Q: Our target is a LuxR-family bacterial regulatory protein from Nocardiaceae, possibly just one domain of it. LuxR-family proteins typically bind DNA and control transcription. The binder is an antibody Fv, one heavy-chain and one light-chain variable domain, each numbered sequentially from its first residue.
Target sequence: MEFVQSTRMAPTCMAHVRGRRVNSRTPRLSAREIEVLLTWLRADSKQEVALELRVGVGTVNTHISRIRTKYINVGRPAPTKAALFARAIQDGHTTLDEW
Starting binder sequences: VH: EVQLVESGGGLVQPGGSLRLSCAASGYISSKYYYHWVRQAPGKGLEWVGMIYRSTGYTRFNPNFKDRFTISADTSKNTAYLQMNSLRAEDTAVYYCATSGFPRFALDYWGQGTLVTVSS VL: DIQMTQSPSSLSASVGDRVTITCKSSQSINYGINYELRVAWYQQKPGKAPKLLIYWADLLFSGVPSRFSGSGSGTDFTLTISSLQPEDFATYYCQQFLNSLFTFGQGTKVEIK

Predicted starting complex, target first:
């Protein structure tokens, strides 16, 4: 259990029981990785993501693959877009109200 | 490339009404917002509000008193700002801009259209 | 009721100077457990629309020169121009997105000395 002071009142809990997460398996994603993830989750195709972020589709594929590998490495695999969406909600990168 | 062109500005008397248009060209995701941002002469930027392109959901700066309405016509790729009961302090350049989840930063801007409210 | 307060309101600088502009939010900006911060910076020249420079506090927008950088957390945010160029004389605005609202700072005018 954790305290998270957020203006959006995010459900993510990082107990301030001693000021830390007790047993988090949250992968460390960079701000850019989180941007790619969330853009992908709202997009109908990876081409749309590529146009939005002004990168090649290959770059989008590489980022998504790396994000999935990071989830595998923490024992929380996300092989589908729906699983990635669940991970993004669980980890507080987005909220249901934003969808 | 995305281009936004505002139109409909001009001189109007206090108490009058004016409708601004923002015509978009190029590709913009249907999951983007149109925004209106104004700037009074010599002053800073003030966010007026936004509309979600796909559903028409709107959100306004709480400092406004329901005198302004934002709408969109998806078939024309155009957003509108309806301004009623205009006052001298509404004199400003009105910009159209866009943003979307997850950035929520204003990435494309039009050139602005001047609205002058004066007797 | 969210306010963004910029400082200074204006500054004079020479080409080549390092310039720092600060912005302070009336509320702490925390979003998600990785602390992505929805703060942006814009440049505006007279008679022109603003242009996006930085988003999420420190991510450089496409096509923006690398001499621009952003930083900050909580309530305090900074835009830095590492070596001021002639085309950088402009007014700079911070902006936050919180609770589905956009809020701009008052602006900082950077003038030639």
């Amino acid at each position: 259990m954790e305290f998270v002071q957020s203006t959006r009142m995010a459900p993510t809990c990082m107990a301030h029981v001693r000021g830390r997460r007790v047993n988090s398996r949250t992968p460390r994603l960079s701000a850019r990785e989180i941007e790619v993830l969330l853009t992908w989750l709202r997009a109908d195709s990876k081409q749309e993501v590529a146009l939005e972020l002004r990168v090649g589709v290959g770059t989008v594929n590489t980022h998504i693959s790396r994000i999935r590998t990071k989830y595998i490495n923490v024992g929380r695999p996300a092989p589908t877009k729906a699983a990635l969406f669940a991970r993004a909600i669980q980890d507080g990168h987005t909220t249901l109200d934003e969808w | 490339e995305v281009q936004l062109v505002e139109s409909g500005g001009g001189l109007v008397q206090p108490g009058g009404s004016l409708r601004l248009s923002c015509a978009a060209s190029g590709y913009i995701s249907s999951k983007y917002y149109y925004h209106w941002v104004r700037q009074a002469p010599g002053k800073g930027l003030e966010w007026v509000g936004m509309i979600y392109r796909s559903t028409g959901y709107t959100r306004f700066n709480p400092n406004f008193k329901d005198r302004f309405t934002i709408s969109a016509d998806t078939s024309k790729n155009t957003a509108y700002l309806q301004m009623n009961s205009l006052r001298a302090e509404d004199t400003a350049v009105y910009y159209c801009a866009t943003s979307g989840f997850p950035r929520f930063a204003l990435d494309y801007w039009g050139q602005g259209t001047l609205v002058t409210v004066s007797s | 009721d969210i306010q963004m307060t910029q400082s200074p309101s204006s500054l004079s600088a020479s080409v080549g100077d390092r310039v720092t502009i600060t912005c302070k939010s009336s509320q702490s900006i925390n979003y998600g457990i990785n602390y992505e911060l929805r703060v942006a910076w814009y440049q505006q020249k007279p008679g022109k629309a603003p242009k996006l420079l930085i988003y999420w506090a420190d991510l450089l927008f496409s096509g923006v020169p690398s001499r621009f950088s952003g930083s900050g957390s909580g309530t305090d945010f900074t835009l830095t121009i590492s070596s001021l160029q002639p085309e950088d004389f402009a007014t700079y605005y911070c902006q936050q997105f919180l609770n589905s609202l956009f809020t701009f700072g008052q602006g900082t005018k950077v003038e030639i000395k």
How does this starting design sit on the target?

A: Everything here is computed, structures and outcomes alike: none of these binders has been made or tested, and every effect on binding is a prediction. In the model, the heavy chain's third loop (CDR-H3) lies at the center. Heavy-chain Phe101 packs against target Leu38, Arg42, Glu98 and Trp99, Pro102 rests on Leu38, and Arg103 forms a salt bridge with Glu35, although target Arg32, also positive, is close by. Heavy-chain Lys31 and Tyr108 reach target Arg42 and Arg54. On the light-chain side, Trp56 and Leu59 cover target Ala31, Tyr55 hydrogen-bonds to Glu35, and Arg38 forms a salt bridge with Glu98. This design is the first incumbent.

Q: The first mutant combines heavy-chain arginine 103 to tyrosine, in CDR-H3, with light-chain asparagine 99 to glutamate, in CDR-L3. Arg103 holds target Glu35; Asn99 only grazes target Arg8. Is this pair of swaps deleterious to binding of the target?

A: Yes, deleterious, by prediction, and the incumbent stays. The model gives no trustworthy placement for the mutant, so its new contacts can't be read. One likely factor is that tyrosine has no positive charge to pair with Glu35, but the two swaps aren't separated.

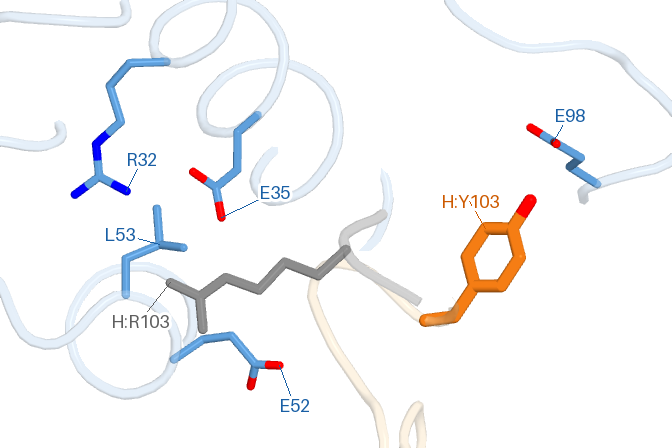
Heavy-chain arginine 103 to tyrosine, with the old side chain gray, the new one orange and target residues including Arg32, Glu35 and Glu98 blue. These views use one predicted model apiece and draw its polar contacts as dashes; the text counts only contacts that most of the models share.

Q: Next, heavy-chain tyrosine 108 to glutamine, late in CDR-H3, plus light-chain leucine 98 to tyrosine, in CDR-L3. Tyr108 packs on target Arg54 and hydrogen-bonds to it; Leu98 has no lasting contact. Does this mutant bind the target more tightly than the incumbent does?

A: No, about as tightly, according to the prediction, so the incumbent stays. Neither new side chain keeps a lasting contact, and the binder settles slightly differently. The Arg54 contact made by Tyr108 therefore seems dispensable, at least in this pairing.

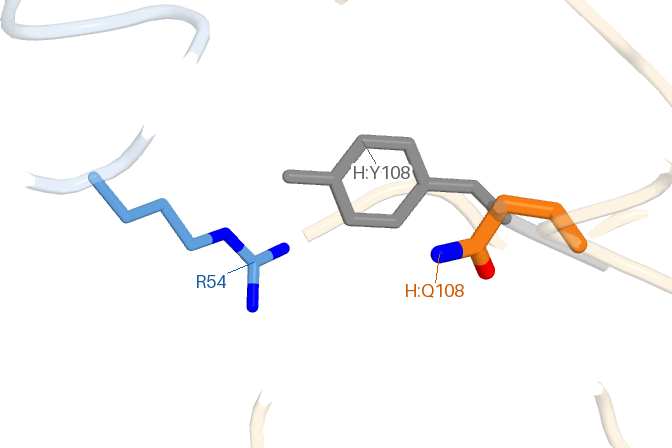
Heavy-chain tyrosine 108 to glutamine, shown beside target Arg54.

Q: Then heavy-chain serine 30 to aspartate, in CDR-H1, with light-chain tyrosine 31 to glycine, in CDR-L1. Ser30 touches nothing lasting; Tyr31 skims target Arg8 and Gly92. Is the effect on affinity positive, negative, or null?

A: Null, as predicted, and the incumbent stays. Neither replacement makes a lasting contact, and the pose shifts. Since the old side chains contributed little visible contact, there was probably little to lose.

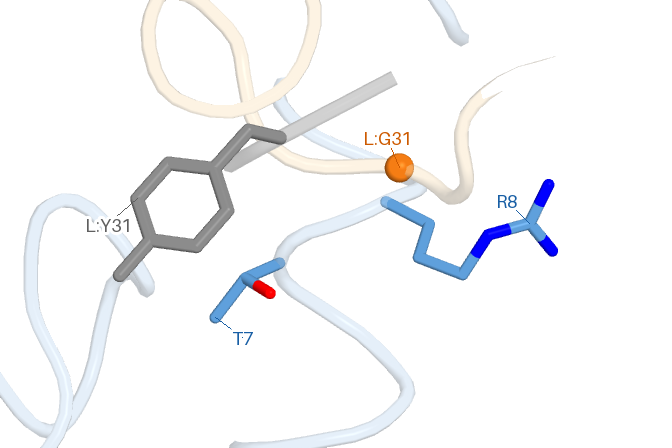
Light-chain tyrosine 31 to glycine, with the old binder laid onto the new pose near target Thr7 and Arg8.

Q: Now two light-chain swaps: phenylalanine 61 to tyrosine, in CDR-L2, and asparagine 99 to serine, in CDR-L3. Phe61 lightly meets target Arg54, and Asn99 lightly meets Arg8. Could they give the binder a tighter hold on the target?

A: No, the predicted hold stays similar, and the incumbent is kept. Tyr61 still only just reaches Arg54, while Ser99 loses its slight touch. Elsewhere, light-chain Tyr55 gains a hydrogen bond to target Arg32. The swaps are modest changes at the edge of the interface, which may be why little changes overall.

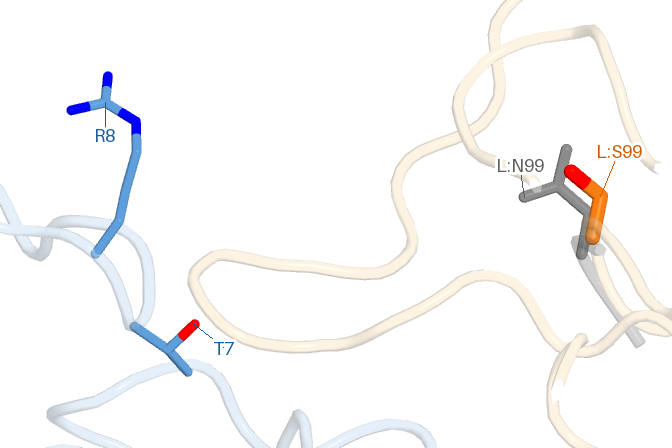
Light-chain asparagine 99 to serine, shown near target Thr7 and Arg8.

Q: Two more light-chain swaps: glycine 32 to serine, in CDR-L1, and aspartate 58 to serine, in CDR-L2. Gly32 just reaches target Gly92, and Asp58 has no lasting contact. Is this pair deleterious to binding?

A: No, it is predicted to be advantageous, and this mutant becomes the incumbent. Neither serine makes a lasting contact in this model, though the pose shifts. The contacts don't explain the gain, and nothing shows which swap matters.

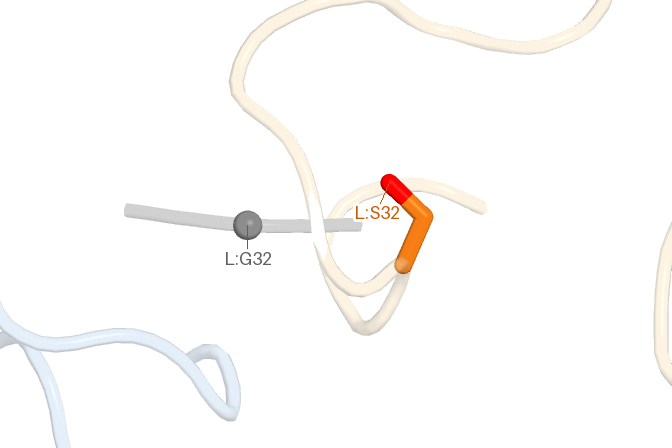
Light-chain glycine 32 to serine, with the old binder laid onto the new pose and no target residue close enough to be drawn.

Q: On that new incumbent, light-chain isoleucine 33 to threonine, in CDR-L1, joins light-chain leucine 59 to phenylalanine, in CDR-L2. Ile33 has no lasting contact; Leu59 packs on target Ala31 and Arg32. Does the mutant bind more tightly than the incumbent does?

A: No, less tightly, in the prediction, so the incumbent stays. The modelled placement is too uncertain to show what Phe59 or Thr33 touches. Without a variant that separates them, the loss can't be assigned to either.

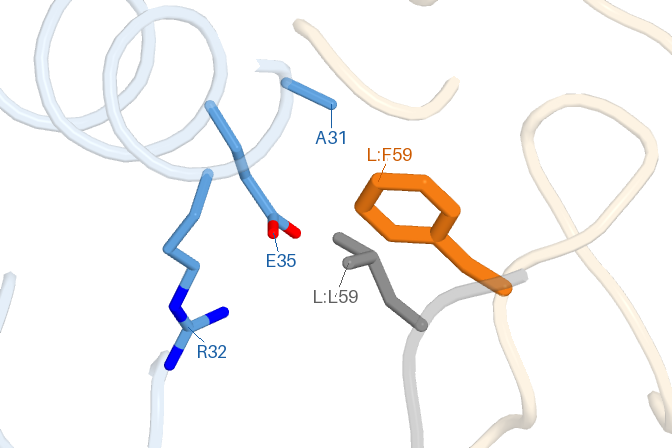
Light-chain leucine 59 to phenylalanine, shown with target Ala31, Arg32 and Glu35.

Q: Next, heavy-chain phenylalanine 101 to arginine, in CDR-H3, with light-chain leucine 59 to glutamine. Phe101 packs on target Leu38, Arg42, Glu98 and Trp99, and its backbone hydrogen-bonds to Arg42. Leu59 still covers Ala31 and Arg32. Is the effect on affinity positive, negative, or null?

A: Negative, and by a large margin in the prediction. The incumbent stays. No reliable pose emerges, so the new contacts are unknown. Both swaps replace a greasy side chain with a polar or charged one where the old residue was packed, which plausibly costs burial.

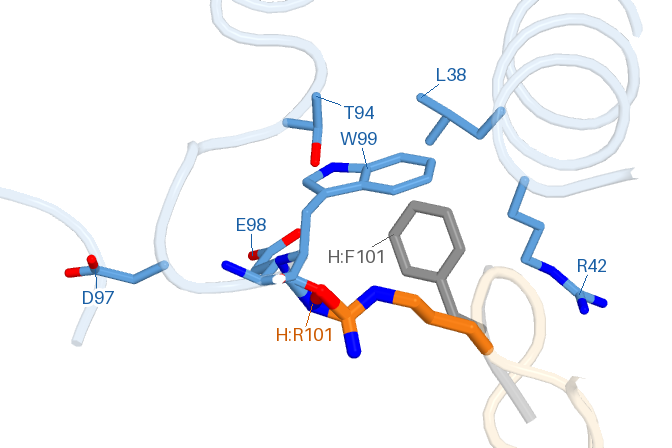
Heavy-chain phenylalanine 101 to arginine, shown among target residues including Leu38, Arg42, Glu98 and Trp99.

Q: Now light-chain tyrosine 31 to serine, in CDR-L1, and tyrosine 55 to isoleucine, a framework position beside CDR-L2. Tyr31 has no lasting contact in this incumbent; Tyr55 packs on target Glu35 and hydrogen-bonds to it. Could this give a tighter hold?

A: No, a looser hold is predicted, and the incumbent stays. The model can't place this mutant with confidence. Isoleucine's side chain cannot hydrogen-bond to Glu35, so losing that bond is a reasonable suspect, though the swaps were made together.

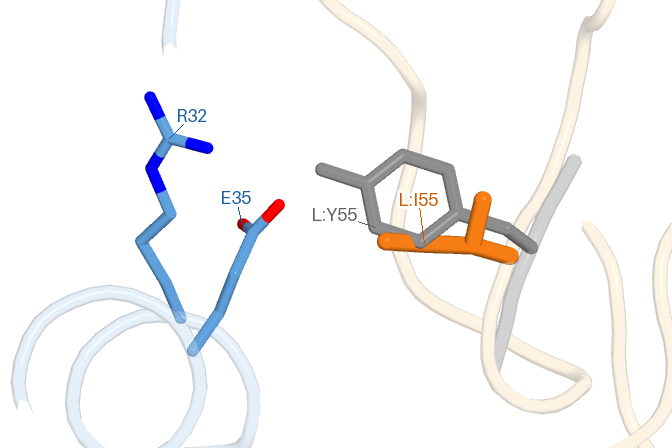
Light-chain tyrosine 55 to isoleucine, shown with target Arg32 and Glu35.

Q: Two heavy-chain swaps in CDR-H1: serine 29 to lysine and lysine 31 to aspartate. Ser29 lies at the fringe of target Arg42, Glu48 and Glu52. Lys31 packs on Arg42 and hydrogen-bonds to its backbone. Is this pair deleterious?

A: No, it is predicted to be neutral, and the incumbent stays. Lys29 forms a salt bridge with target Glu52, and Asp31 forms one with Arg42. But the pose shifts: heavy-chain Pro102 no longer packs on Thr39, and Tyr108 loses Arg54. The new charge pairs may be offset by those losses.

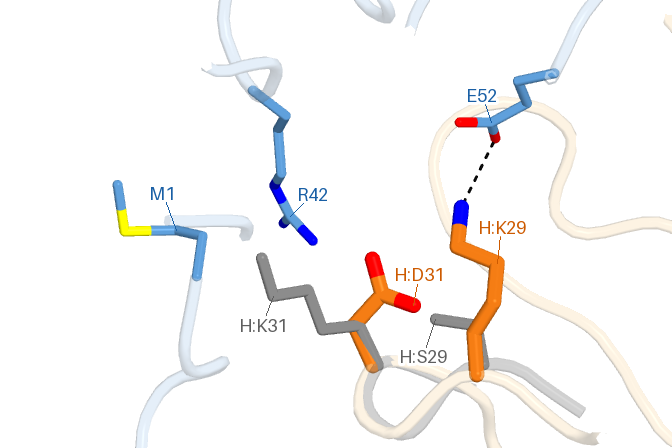
Heavy-chain serine 29 to lysine and lysine 31 to aspartate, with the old binder laid onto the new pose near target Met1, Arg42 and Glu52.

Q: Next, light-chain arginine 38 to valine, in CDR-L1, with light-chain phenylalanine 61 to leucine, in CDR-L2. Arg38 forms a salt bridge with target Glu98; Phe61 packs on Arg54. Does this mutant bind more tightly than the incumbent?

A: No, the prediction is less tightly, and the incumbent stays. Its pose is unreliable, so no replacement contacts can be named. Valine has no charge to offer Glu98, a likely part of the loss, but Phe61 changed too.

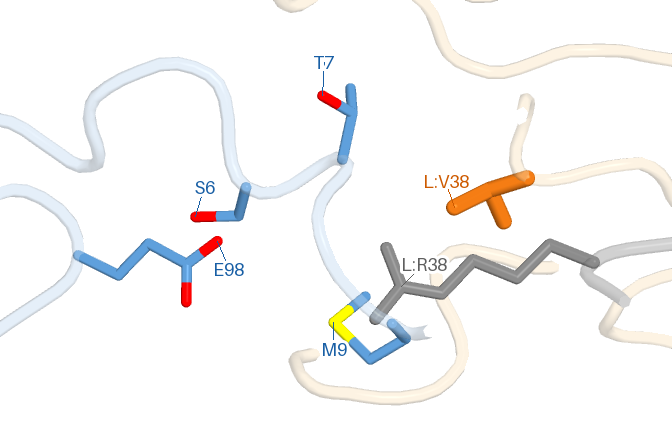
Light-chain arginine 38 to valine, shown near target Ser6, Thr7, Met9 and Glu98.

Q: The same arginine again: light-chain arginine 38 to asparagine, alongside light-chain isoleucine 29 to leucine, also in CDR-L1. Arg38 still pairs with target Glu98, and Ile29 has no lasting contact. Is the effect positive, negative, or null?

A: Negative, by prediction, so the incumbent stays. Again the model offers no dependable view of the new contacts. Asparagine is polar but uncharged, so it can't replace the salt bridge. That fits the valine result, though here too a second residue changed.

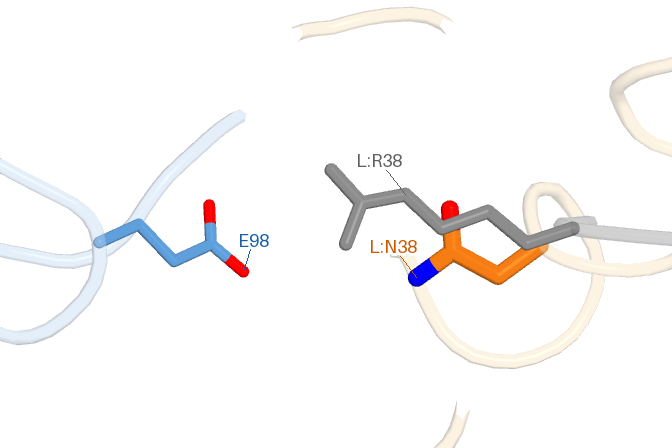
Light-chain arginine 38 to asparagine, shown with target Glu98.

Q: Heavy-chain phenylalanine 101 to arginine returns, now with light-chain asparagine 34 to serine, in CDR-L1. Phe101 has the same packing on target Leu38, Arg42, Glu98 and Trp99; Asn34 packs on His93. Could this pair give a tighter hold?

A: No, a looser hold is expected, and the incumbent stays. The mutant's placement is not trustworthy. Arginine at 101 has now come out behind with two different partners, which fits a site that prefers an aromatic side chain, but neither mutant tests it alone.

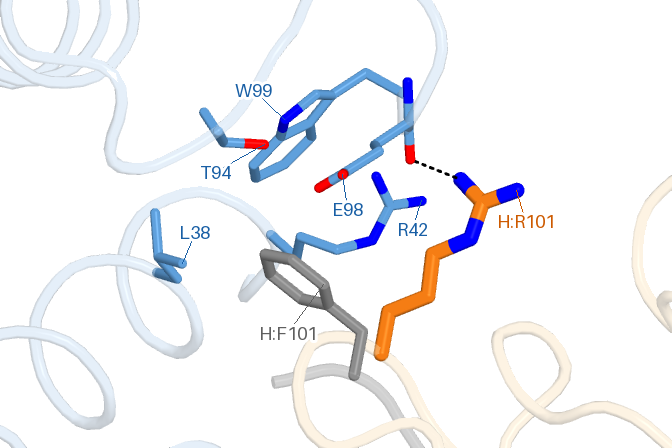
Heavy-chain phenylalanine 101 to arginine, shown with target Leu38, Arg42, Thr94, Glu98 and Trp99.

Q: Light-chain arginine 38 to glutamate now, with light-chain leucine 59 to tyrosine. Arg38 pairs with target Glu98; Leu59 packs on Ala31 and Arg32. Is this pair deleterious?

A: Yes, strongly deleterious in the prediction, and the incumbent stays. No credible pose shows the new contacts. Glutamate would put a negative charge where an arginine faced Glu98, so repulsion is a plausible contributor. Tyr59's share is unknown.

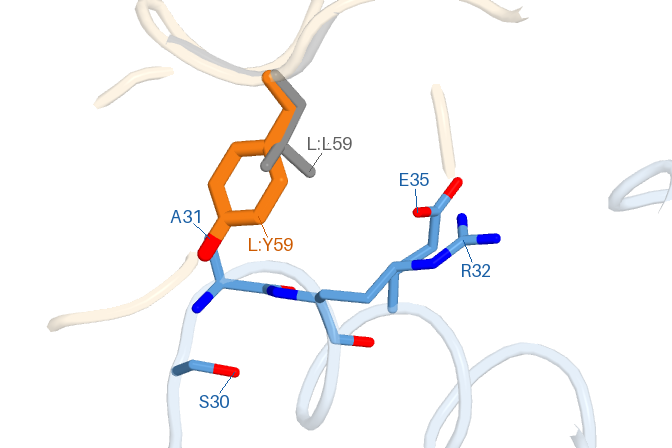
Light-chain leucine 59 to tyrosine, laid onto the earlier design's pose with target Ser30, Ala31, Arg32 and Glu35.

Q: Next, heavy-chain tyrosine 57 to lysine, in CDR-H2, with light-chain leucine 59 to phenylalanine. Tyr57 has no lasting contact, while Leu59 packs on target Ala31 and Arg32. Does this mutant bind more tightly than the incumbent?

A: Yes, more tightly, by prediction, and it becomes the incumbent. Lys57 comes near target Asp97 and Trp99, and Phe59 keeps the packing on Ala31 and Arg32. As the pose shifts, heavy-chain Lys31 gains a salt bridge with Glu48 and Pro102 packs on Glu35, while Tyr108 lets go of Arg54. Positive charge near acidic residues may help, but the swaps' shares are unresolved.

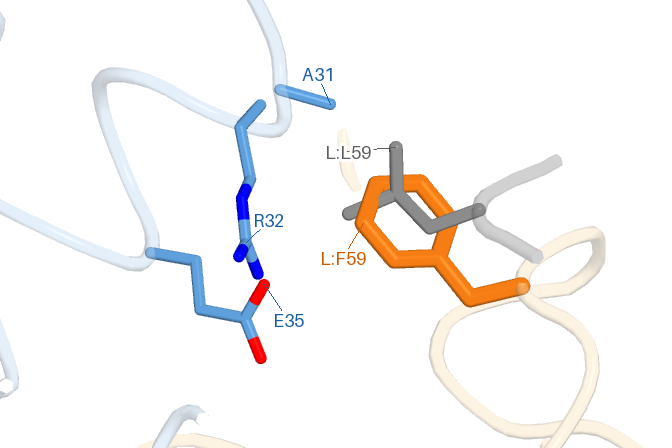
Light-chain leucine 59 to phenylalanine, shown with target Ala31, Arg32 and Glu35.

Q: From there, heavy-chain glycine 100 to tyrosine, in CDR-H3, with light-chain serine 62 to alanine, in CDR-L2. Gly100 has no lasting contact; Ser62 hydrogen-bonds to target Arg54. Is the effect positive, negative, or null?

A: Positive, and large in the prediction; this mutant is the new incumbent. Tyr100 packs on target Thr39 and Glu52, and Ala62 packs on Arg54 without the hydrogen bond. Heavy-chain Tyr32 also gains packing and a hydrogen bond at Glu52. The added aromatic surface is a likely contributor, though Ala62 came with it.

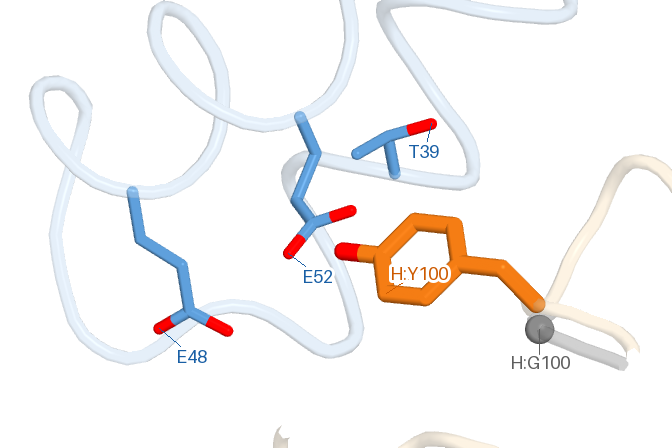
Heavy-chain glycine 100 to tyrosine, shown with target Thr39, Glu48 and Glu52.

Q: Now heavy-chain proline 102 to asparagine, in CDR-H3, and light-chain asparagine 99 to phenylalanine, in CDR-L3. Pro102 packs on target Leu38 and Thr39; Asn99 has no lasting contact. Could this give a tighter hold?

A: No, a looser hold is predicted, and the incumbent stays. Asn102 still packs on Leu38 and hydrogen-bonds to Thr39 and to the backbone of Glu35, while Phe99 finds no lasting partner. Yet heavy-chain Tyr33 loses its bond to Arg42, and light-chain Asn34 and Tyr55 lose packing on Ile34 and Glu35. Those losses may outweigh the new bonds.

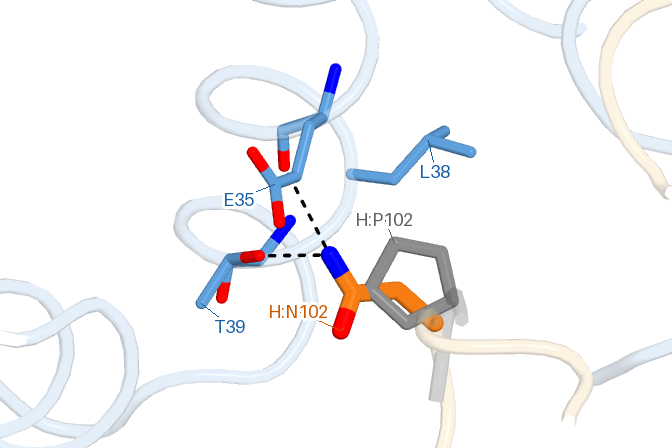
Heavy-chain proline 102 to asparagine, shown with target Glu35, Leu38 and Thr39.

Q: Then heavy-chain tyrosine 52 to histidine, in CDR-H2, with light-chain phenylalanine 59 back to leucine. Tyr52 packs on target Arg42 and hydrogen-bonds to it; Phe59 packs on Ala31, Arg32 and Glu35. Is this pair deleterious?

A: Yes, markedly so by prediction, and the incumbent stays. His52 keeps the hydrogen bond but not the packing, Leu59 keeps only Ala31, and heavy-chain Tyr33 loses Arg42. Reduced aromatic packing on both chains is a reasonable explanation, without dividing the blame.

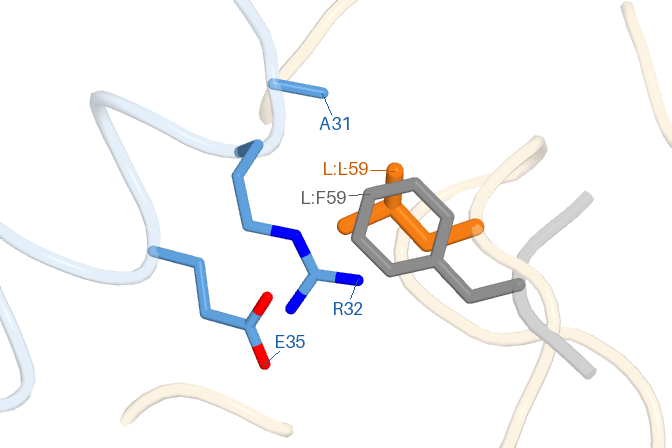
Light-chain phenylalanine 59 to leucine, shown with target Ala31, Arg32 and Glu35.

Q: Which design finishes as the overall best?

A: The mutant that brought in heavy-chain Tyr100 and light-chain Ala62, built on the earlier gains. It is predicted to bind far better than the starting design, with moderate confidence in its interface.
Final binder sequences: VH: EVQLVESGGGLVQPGGSLRLSCAASGYISSKYYYHWVRQAPGKGLEWVGMIYRSTGKTRFNPNFKDRFTISADTSKNTAYLQMNSLRAEDTAVYYCATSYFPRFALDYWGQGTLVTVSS VL: DIQMTQSPSSLSASVGDRVTITCKSSQSINYSINYELRVAWYQQKPGKAPKLLIYWASFLFAGVPSRFSGSGSGTDFTLTISSLQPEDFATYYCQQFLNSLFTFGQGTKVEIK

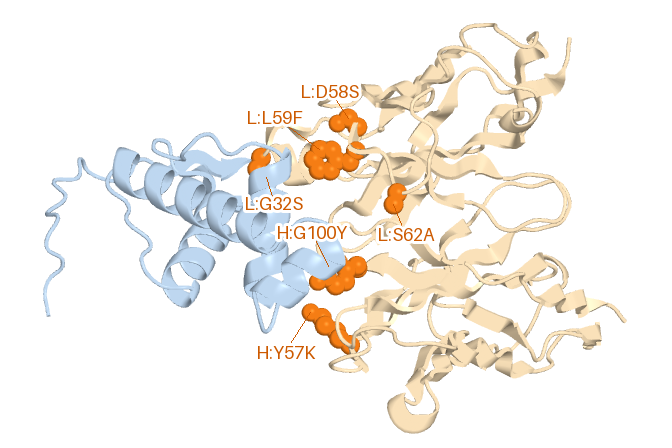
The whole final complex, with the target pale blue, the binder pale orange and the side chains that differ from the start as orange spheres.

Q: So what does this target want from a binder?

A: The predictions favor an aromatic and hydrophobic core ringed by well-placed charges. In the heavy chain, keep Phe101 on target Leu38, Arg42 and Trp99; arginine there lost in both pairings. Keep Pro102 beside it, since the asparagine mutant did worse despite new hydrogen bonds. Tyr100 is favored against Thr39 and Glu52, and Tyr52 against Arg42, though each was tested only alongside another swap.

The target's acidic residues call for positive partners: heavy-chain Arg103 for Glu35, heavy-chain Lys57 for Asp97, and light-chain Arg38 for Glu98. Valine, asparagine and glutamate at light-chain 38 all came out behind, always with a second change. Heavy-chain Lys31 pairs with Asp44 and Glu48 in the final model, but aspartate there, combined with Lys29, was neutral earlier, so that position looks adaptable.

In the light chain, Tyr55 suits Glu35, and a large hydrophobic residue at 59 suits Ala31 and Arg32. Phenylalanine at 59 has mixed evidence: it lost alongside Thr33, won alongside Lys57, and reverting it alongside His52 lost heavily.

Avoid stripping aromatic packing from the center, or removing or reversing a charge that faces an acidic residue. Positions with little lasting contact, such as heavy-chain 30, seem more forgiving. Because every mutant here paired two swaps, single changes would be the clearest next test of each lesson.